# Editing a minibinder against a peptidoglycan-associated lipoprotein

The target is a peptidoglycan-associated lipoprotein from Gemmatimonadota, and the sequence used here may cover just one domain of it. Its binding site is a mostly helical surface, flanked by loops, where nonpolar side chains lie among charged ones.

Target sequence: MRRRPGLVPLALIALSALGCGKKAEPVVDVPTSNPPAPAPVPPPPAPATNPTDPNAEAARVTAAVRAELGNVIHFDYDQDAIKPEDRPILDRKAAILQANASLRIRISGHADDRGSDEYNLVLGNKRALAAKRYLESKGIAASRIDVASFGEERPADPGQNETSWAMNRRDEFEIIAGGERLVQPR

Starting minibinder, 68 residues: MSEADKKLLASLKNEKDREMFKELLATKTSGETIEVIRKIHSSEDKSDELYEVVYEKVKRKTEEALAQ

This is the structural model for those sequences.
């Protein structure tokens, strides 16, 4: 009589279900707001000590310019006016756009979550338009700048305090074309 | 339609902008209003004037609701 192979391992099976306590059934519903974008990756470190490869230098410069172009500006509560301390940030973006003629960007406006959804949606759009008009006043063609608004739907910080709300009242800047190789403004 | 709404509508020279603003004025609920605002914001053939008129309307509506 031949011995049967395939002895079943010890019956550890039944215990796992009872050990969970109250298991939350995963809700597979689509969130009512889009999840936050991942944090931006920091720029890469400087190249090694060897002589500069022209392609590596161009890539390093492009990454630095992309980082500067993405610098966020902020707004006071219920305001769409460009703050004086943010004007140098926008002046730098204008210089970058002037030095990189094929560059096109999108400005996305955001609000904190105080106020109605509809008001915050239009306030975000107004904030994006304010930055666009500032860049146009520096000579950037309107066709190079798209605007969008997310209202309160994409908080930078989900907290319910002034520190978080101040981070949420912002414009974000995204490259939509011409960003593959960028040069520093003169 | 209120006198303020008539003035805002009259300031829009583009017929497509006027039609989109009329659609906004016809909404009855906050959800309908949000959907129309998103439609306006995503349209590629509207003017900056429409954005400003929509902002002024929604701001005034919010201020009136707060004044009770």
């Amino acid at each position: 009589m031949r011995r049967r192979p395939g002895l079943v391992p010890l019956a550890l099976i039944a215990l796992s279900a009872l050990g969970c306590g109250k298991k939350a059934e995963p809700v597979v519903d689509v969130p009512t707001s889009n999840p936050p974008a991942p944090a931006p990756v920091p720029p890469p470190p400087a190249p090694a000590t060897n002589p500069t490869d022209p392609n590596a230098e161009a890539a390093r410069v492009t990454a630095a310019v992309r980082a500067e172009l993405g610098n966020v500006i902020h707004f006071d509560y219920d305001q769409d006016a460009i703050k004086p301390e943010d004007r140098p940030i926008l002046d730098r973006k204008a210089a970058i756009l002037q030095a990189n003629a094929s560059l096109r960007i999108r400005i996305s406006g955001h609000a904190d979550d105080r106020g109605s959804d509809e008001y915050n949606l239009v306030l975000g759009n107004k904030r994006a338009l304010a930055a666009k008009r500032y860049l146009e006043s520096k000579g950037i063609a309107a066709s190079r700048i798209d605007v969008a608004s997310f209202g309160e739907e994409r908080p930078a910080d989900p907290g319910q305090n002034e520190t978080s709300w101040a981070m949420n009242r912002r414009d974000e800047f995204e490259i939509i074309a011409g960003g593959e190789r960028l040069v520093q403004p003169r | 339609m209120s006198e303020a709404d008539k003035k805002l509508l009259a300031s829009l020279k583009n017929e497509k902008d006027r039609e989109m603003f009329k659609e906004l004025l016809a909404t009855k609920t906050s959800g309908e209003t949000i959907e129309v605002i998103r439609k306006i914001h995503s349209s590629e053939d509207k003017s900056d004037e429409l954005y400003e008129v929509v902002y002024e309307k929604v701001k005034r509506k919010t201020e009136e609701a707060l004044a009770q």

The binder meets this site with its third and fourth helices. From helix 3, Ile37 and His41 cover target Leu121 and Val122, while Arg38 forms a salt bridge with target Glu153. From helix 4, Tyr55 and Val58 also reach target Val122, Tyr51 rests against target Leu129, and Lys59 and Thr62 lie against target Tyr119. Target Glu118 takes a hydrogen bond from binder Ser30 and pairs with binder Lys61.

All structures and binding effects here are computed predictions, not experimental measurements. In each step, a script makes an edit to the template, meaning the best design so far, and the result is compared with that template.

## Step 1: His41Lys

His41Lys, in binder helix 3, makes predicted binding much weaker. The histidine sits against target Leu121, Val122 and Asn125, whereas the lysine variant cannot be placed reliably on the target. A flexible, charged chain is probably a poor substitute for a compact ring on this partly nonpolar surface. The template keeps His41.

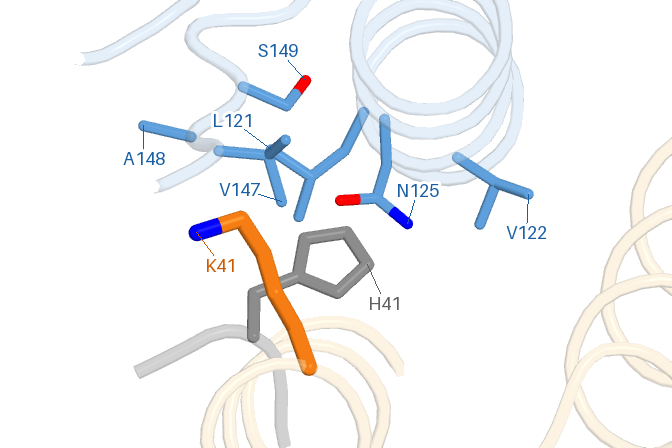
His41Lys, with the old side chain in gray, the new one in orange, and target residues including Leu121, Val122 and Asn125 in blue. These views use one predicted model apiece and draw its polar contacts as dashes; only those that persist from model to model count as bonds in the text.

## Step 2: Ile37Asn

Ile37Asn underperforms in silico by a wide margin. From helix 3, the isoleucine nestles among target Glu118, Leu121 and Val122, and with asparagine the binding geometry becomes uncertain. The likely cost is the loss of a well-fitted hydrophobic group, since the target's leucine and valine side chains offer an amide no hydrogen bonds. Ile37 stays.

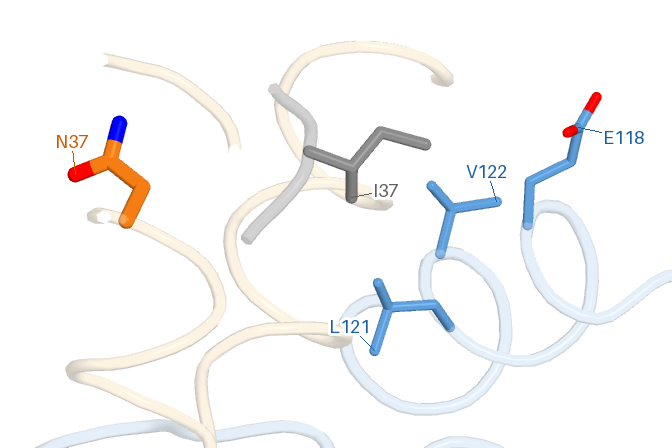
Ile37Asn, with the variant overlaid on the template's pose, beside target Glu118, Leu121 and Val122.

## Step 3: Val58Leu

The predicted effect of Val58Leu, in helix 4, is negative. Valine contacts target Glu118, Tyr119 and Val122, but the leucine variant gives no dependable arrangement to compare. Both residues are hydrophobic, so shape may be the issue: leucine branches farther from the backbone and could crowd its neighbours. The edit is dropped.

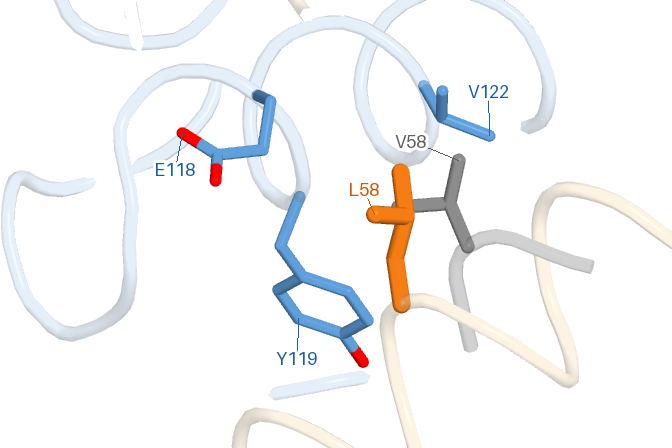
Val58Leu beside target Glu118, Tyr119 and Val122.

## Step 4: Glu52Trp

With Glu52Trp, the modelled interface deteriorates sharply. This helix 4 glutamate only grazes target Lys126, yet its replacement leaves the binder's placement unresolved. So light a contact does not explain so large a loss, though removing a negative charge near a lysine and adding a bulky ring could both contribute. Glu52 is retained.

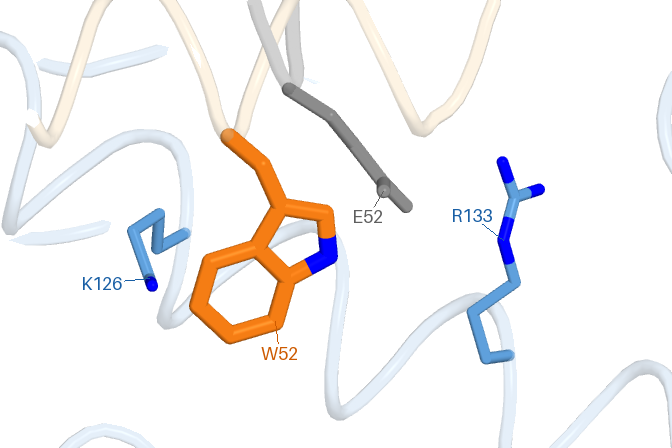
Glu52Trp with target Lys126 and Arg133.

## Step 5: Arg38Met

Predicted binding is far weaker with Arg38Met. The helix 3 arginine lies along target Leu121 and forms a salt bridge with target Glu153, while the variant has no trustworthy binding mode. Methionine can mimic the nonpolar stem of arginine but not its charged tip, which suggests that the charge matters in this template. Arg38 remains.

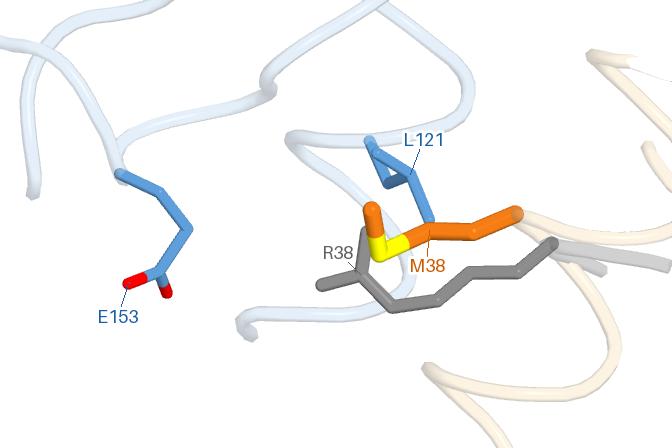
Arg38Met with target Leu121 and Glu153.

## Step 6: Thr62His

Thr62His outperforms the template in silico by a wide margin. Both side chains, near the end of helix 4, contact target Tyr119, so the gain involves no change of partner. One plausible reading is that the flat imidazole ring fits against the tyrosine better than the small, branched threonine does. His62 becomes part of the template.

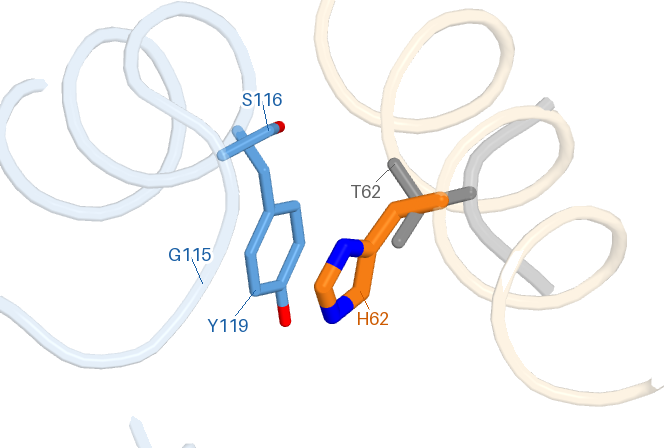
Thr62His beside target Gly115, Ser116 and Tyr119.

## Step 7: Ile37Phe

Ile37Phe has a strongly negative predicted effect. Phenylalanine keeps target Leu121 and Val122 but trades Glu118 for Asn125, and binder His41 loses its contacts with target Leu121 and Asn125. Binder Ile34 and Arg38 gain contact with target Leu121, and Arg38 adds a hydrogen bond to the backbone of target Ser149, without making up the loss.

The larger ring appears to intrude on the space His41 uses. Together with the asparagine result, this suggests that position 37 needs a particular size as well as hydrophobicity. The template keeps Ile37.

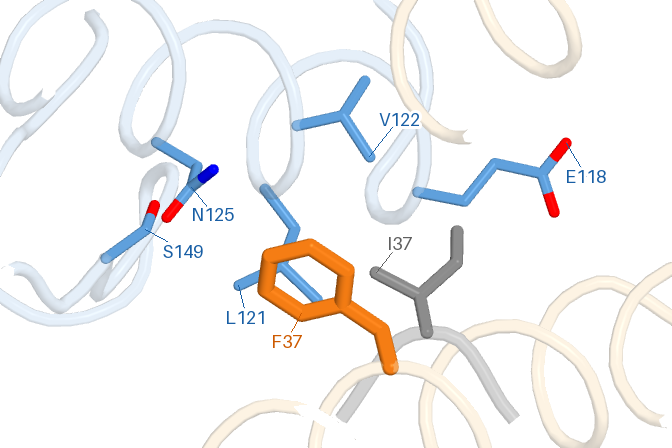
Ile37Phe among target Glu118, Leu121, Val122, Asn125 and Ser149.

## Step 8: Ser30Tyr

The modelled interface deteriorates greatly with Ser30Tyr. The helix 3 serine donates a hydrogen bond to target Glu118, whereas tyrosine simply leans against that residue. Tyrosine also has a hydroxyl, but presumably holds it too far from the backbone to make the same bond. Ser30 is kept.

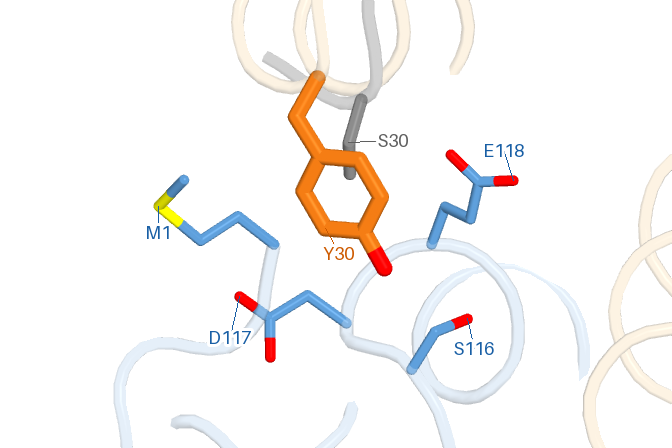
Ser30Tyr near target Ser116, Asp117 and Glu118.

## Step 9: Lys59Gln

Lys59Gln, in helix 4, leaves predicted binding much weaker. Lysine lies against target Tyr119, while glutamine hardly reaches it, and a new contact between binder Ile34 and target Leu121 does not compensate. A long aliphatic chain ending in a positive charge can suit an aromatic ring, and the shorter, neutral amide probably gives up that fit. The template is unchanged.

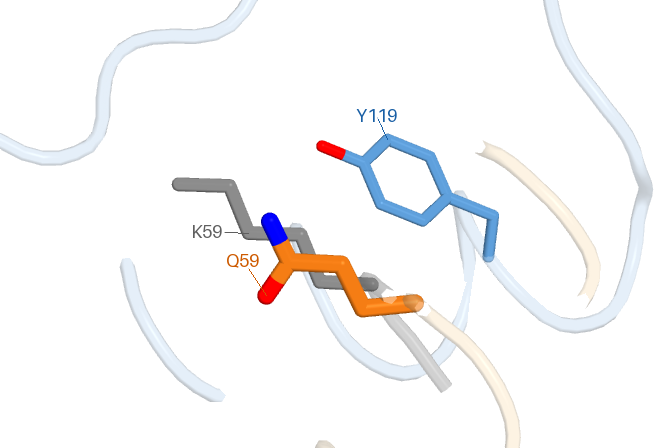
Lys59Gln beside target Tyr119.

## Step 10: Val58Met

With Val58Met, predicted binding is stronger. Methionine keeps the contacts with target Glu118 and Val122 and gives up the one with Tyr119, so the contacts alone do not explain the gain. Its flexible, unbranched chain may settle into a space that leucine fits poorly, although leucine was tried before His62 was present. Met58 is carried forward with His62.

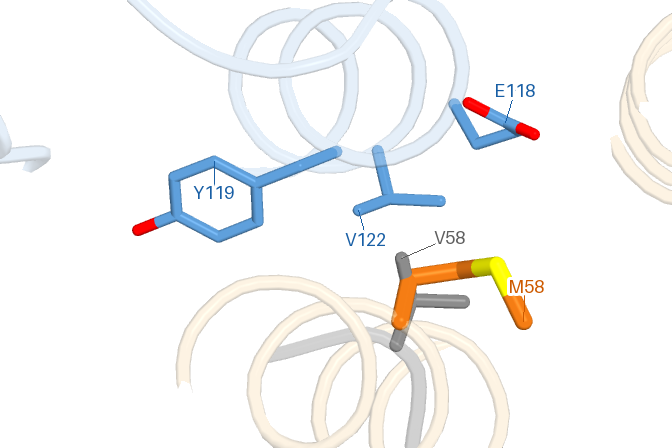
Val58Met with target Glu118, Tyr119 and Val122.

## Step 11: Tyr51Val

The modelled interface improves with Tyr51Val. The helix 4 tyrosine rests on target Leu129, whereas valine only brushes target Asn125 and Leu129. Binder His41 also loses its contact with target Leu121, and binder Asp48 loses a salt bridge with target Arg133. These losses do not account for an improvement; perhaps a smaller side chain lets the rest of the helix sit more comfortably. Val51 joins the template.

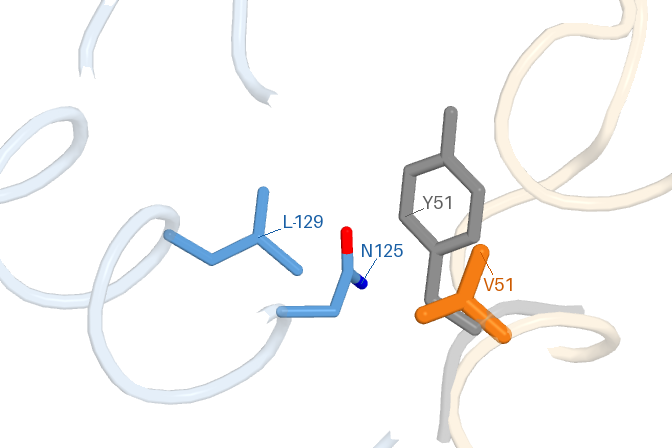
Tyr51Val beside target Asn125 and Leu129.

## Step 12: Met58Val

Met58Val, which restores the starting residue, leaves predicted binding about the same. Valine regains target Tyr119 while keeping Glu118 and Val122. The earlier advantage of methionine is not evident now that Val51 is present, so it may depend on the surrounding sequence. The template keeps Met58.

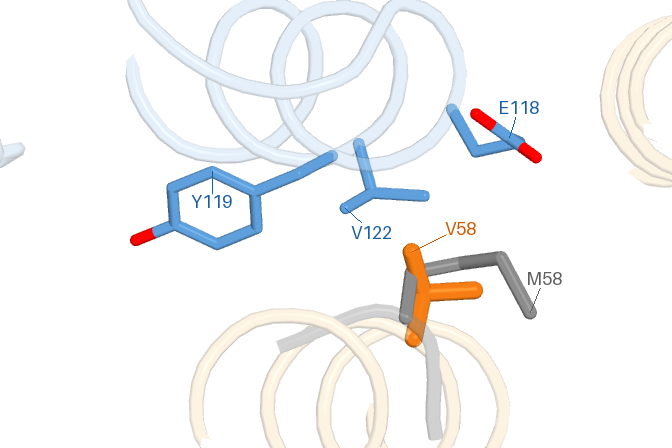
Met58Val with target Glu118, Tyr119 and Val122.

## Step 13: Lys59Glu

Lys59Glu underperforms in silico. Glutamate still contacts target Tyr119, so the partner is preserved while the charge is reversed. A carboxylate is generally less suited than a cation to the face of an aromatic ring, which may explain the loss. Lys59 stays.

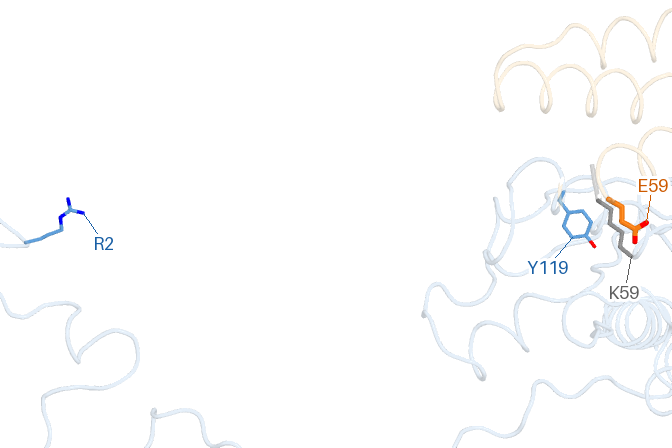
Lys59Glu with target Arg2 and Tyr119.

## Step 14: His41Leu

The predicted effect of His41Leu is negative. Histidine touches target Val122 and Asn125 in this template, but leucine keeps only Asn125, and the binder shifts on the target. In the new pose, binder Asp48 forms a salt bridge with target Arg133, binder Val54 meets target Val122, and binder Met58 reaches target Tyr119.

Since lysine and leucine both fall short here, the position seems to favor the flat shape and moderate polarity of histidine. His41 is retained.

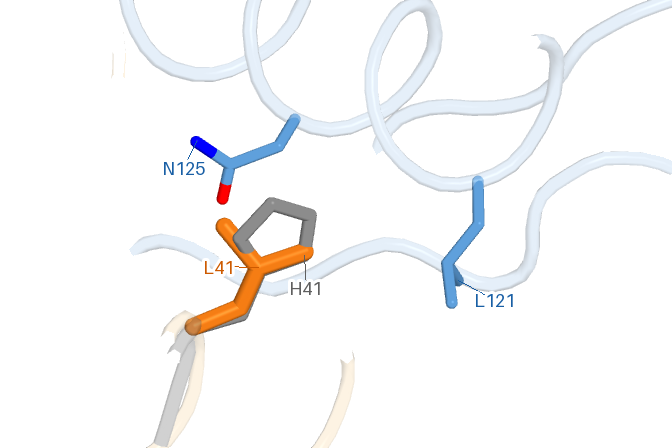
His41Leu, with the old binder overlaid on the new pose, beside target Leu121 and Asn125.

## Step 15: Lys59Met

Predicted binding is weaker with Lys59Met. Methionine preserves the contact with target Tyr119 and much of the length of lysine, but carries no charge. Glutamine, glutamate and methionine all lack the positive charge and all underperform, which points to a role for the amino group. The template keeps Lys59.

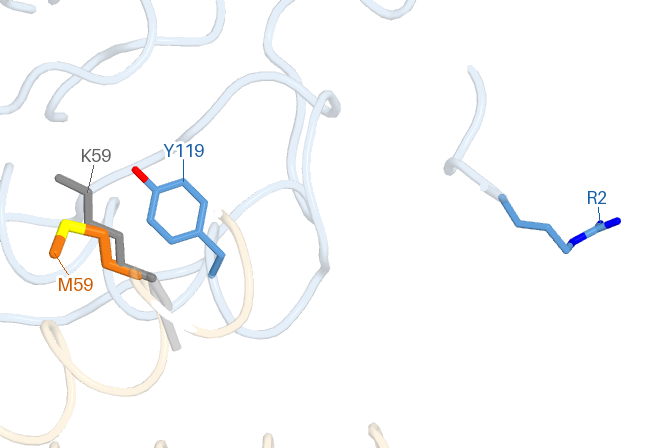
Lys59Met with target Arg2 and Tyr119.

## The design with Tyr51Val, Val58Met and Thr62His

The best design is the template reached in step 11, carrying Tyr51Val, Val58Met and Thr62His, all in helix 4. It far outperforms the starting design in silico, and its interface is predicted with confidence.

Final sequence: MSEADKKLLASLKNEKDREMFKELLATKTSGETIEVIRKIHSSEDKSDELVEVVYEKMKRKHEEALAQ

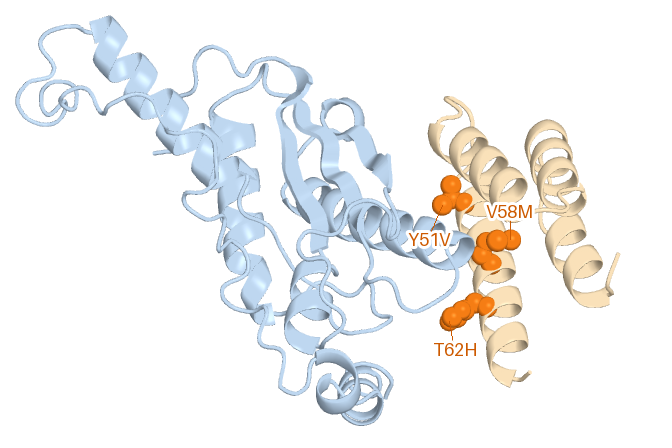
The whole final complex, with the target in pale blue, the binder in pale orange, and the side chains that differ from the start as orange spheres.

## What this target wants from a binder

The predictions favor a close fit over target Glu118, Leu121 and Val122. That means a medium-sized hydrophobic isoleucine at binder position 37, histidine at 41, and methionine or valine at 58. Around target Glu118, they favor a short hydrogen-bond donor at binder position 30. Binder Thr33, Ile34, Tyr55 and Lys61 also line the interface, but no edit tests them.

At target Tyr119, the predictions favor a long, positively charged lysine at binder position 59 and a histidine ring at 62, which also touches target Gly115 in the final model. Toward the edges, they favor the smaller valine over tyrosine at binder position 51, and glutamate at 52, which ends up in a salt bridge with target Lys126. Arginine is preferred to methionine at binder position 38 in the starting design, although it is not among the final contacts.

The changes to avoid, as modelled, are bulky aromatic rings at binder positions 30, 37 and 52, a polar amide at 37, leucine at 58, lysine or leucine at 41, and loss of the positive charge at 59.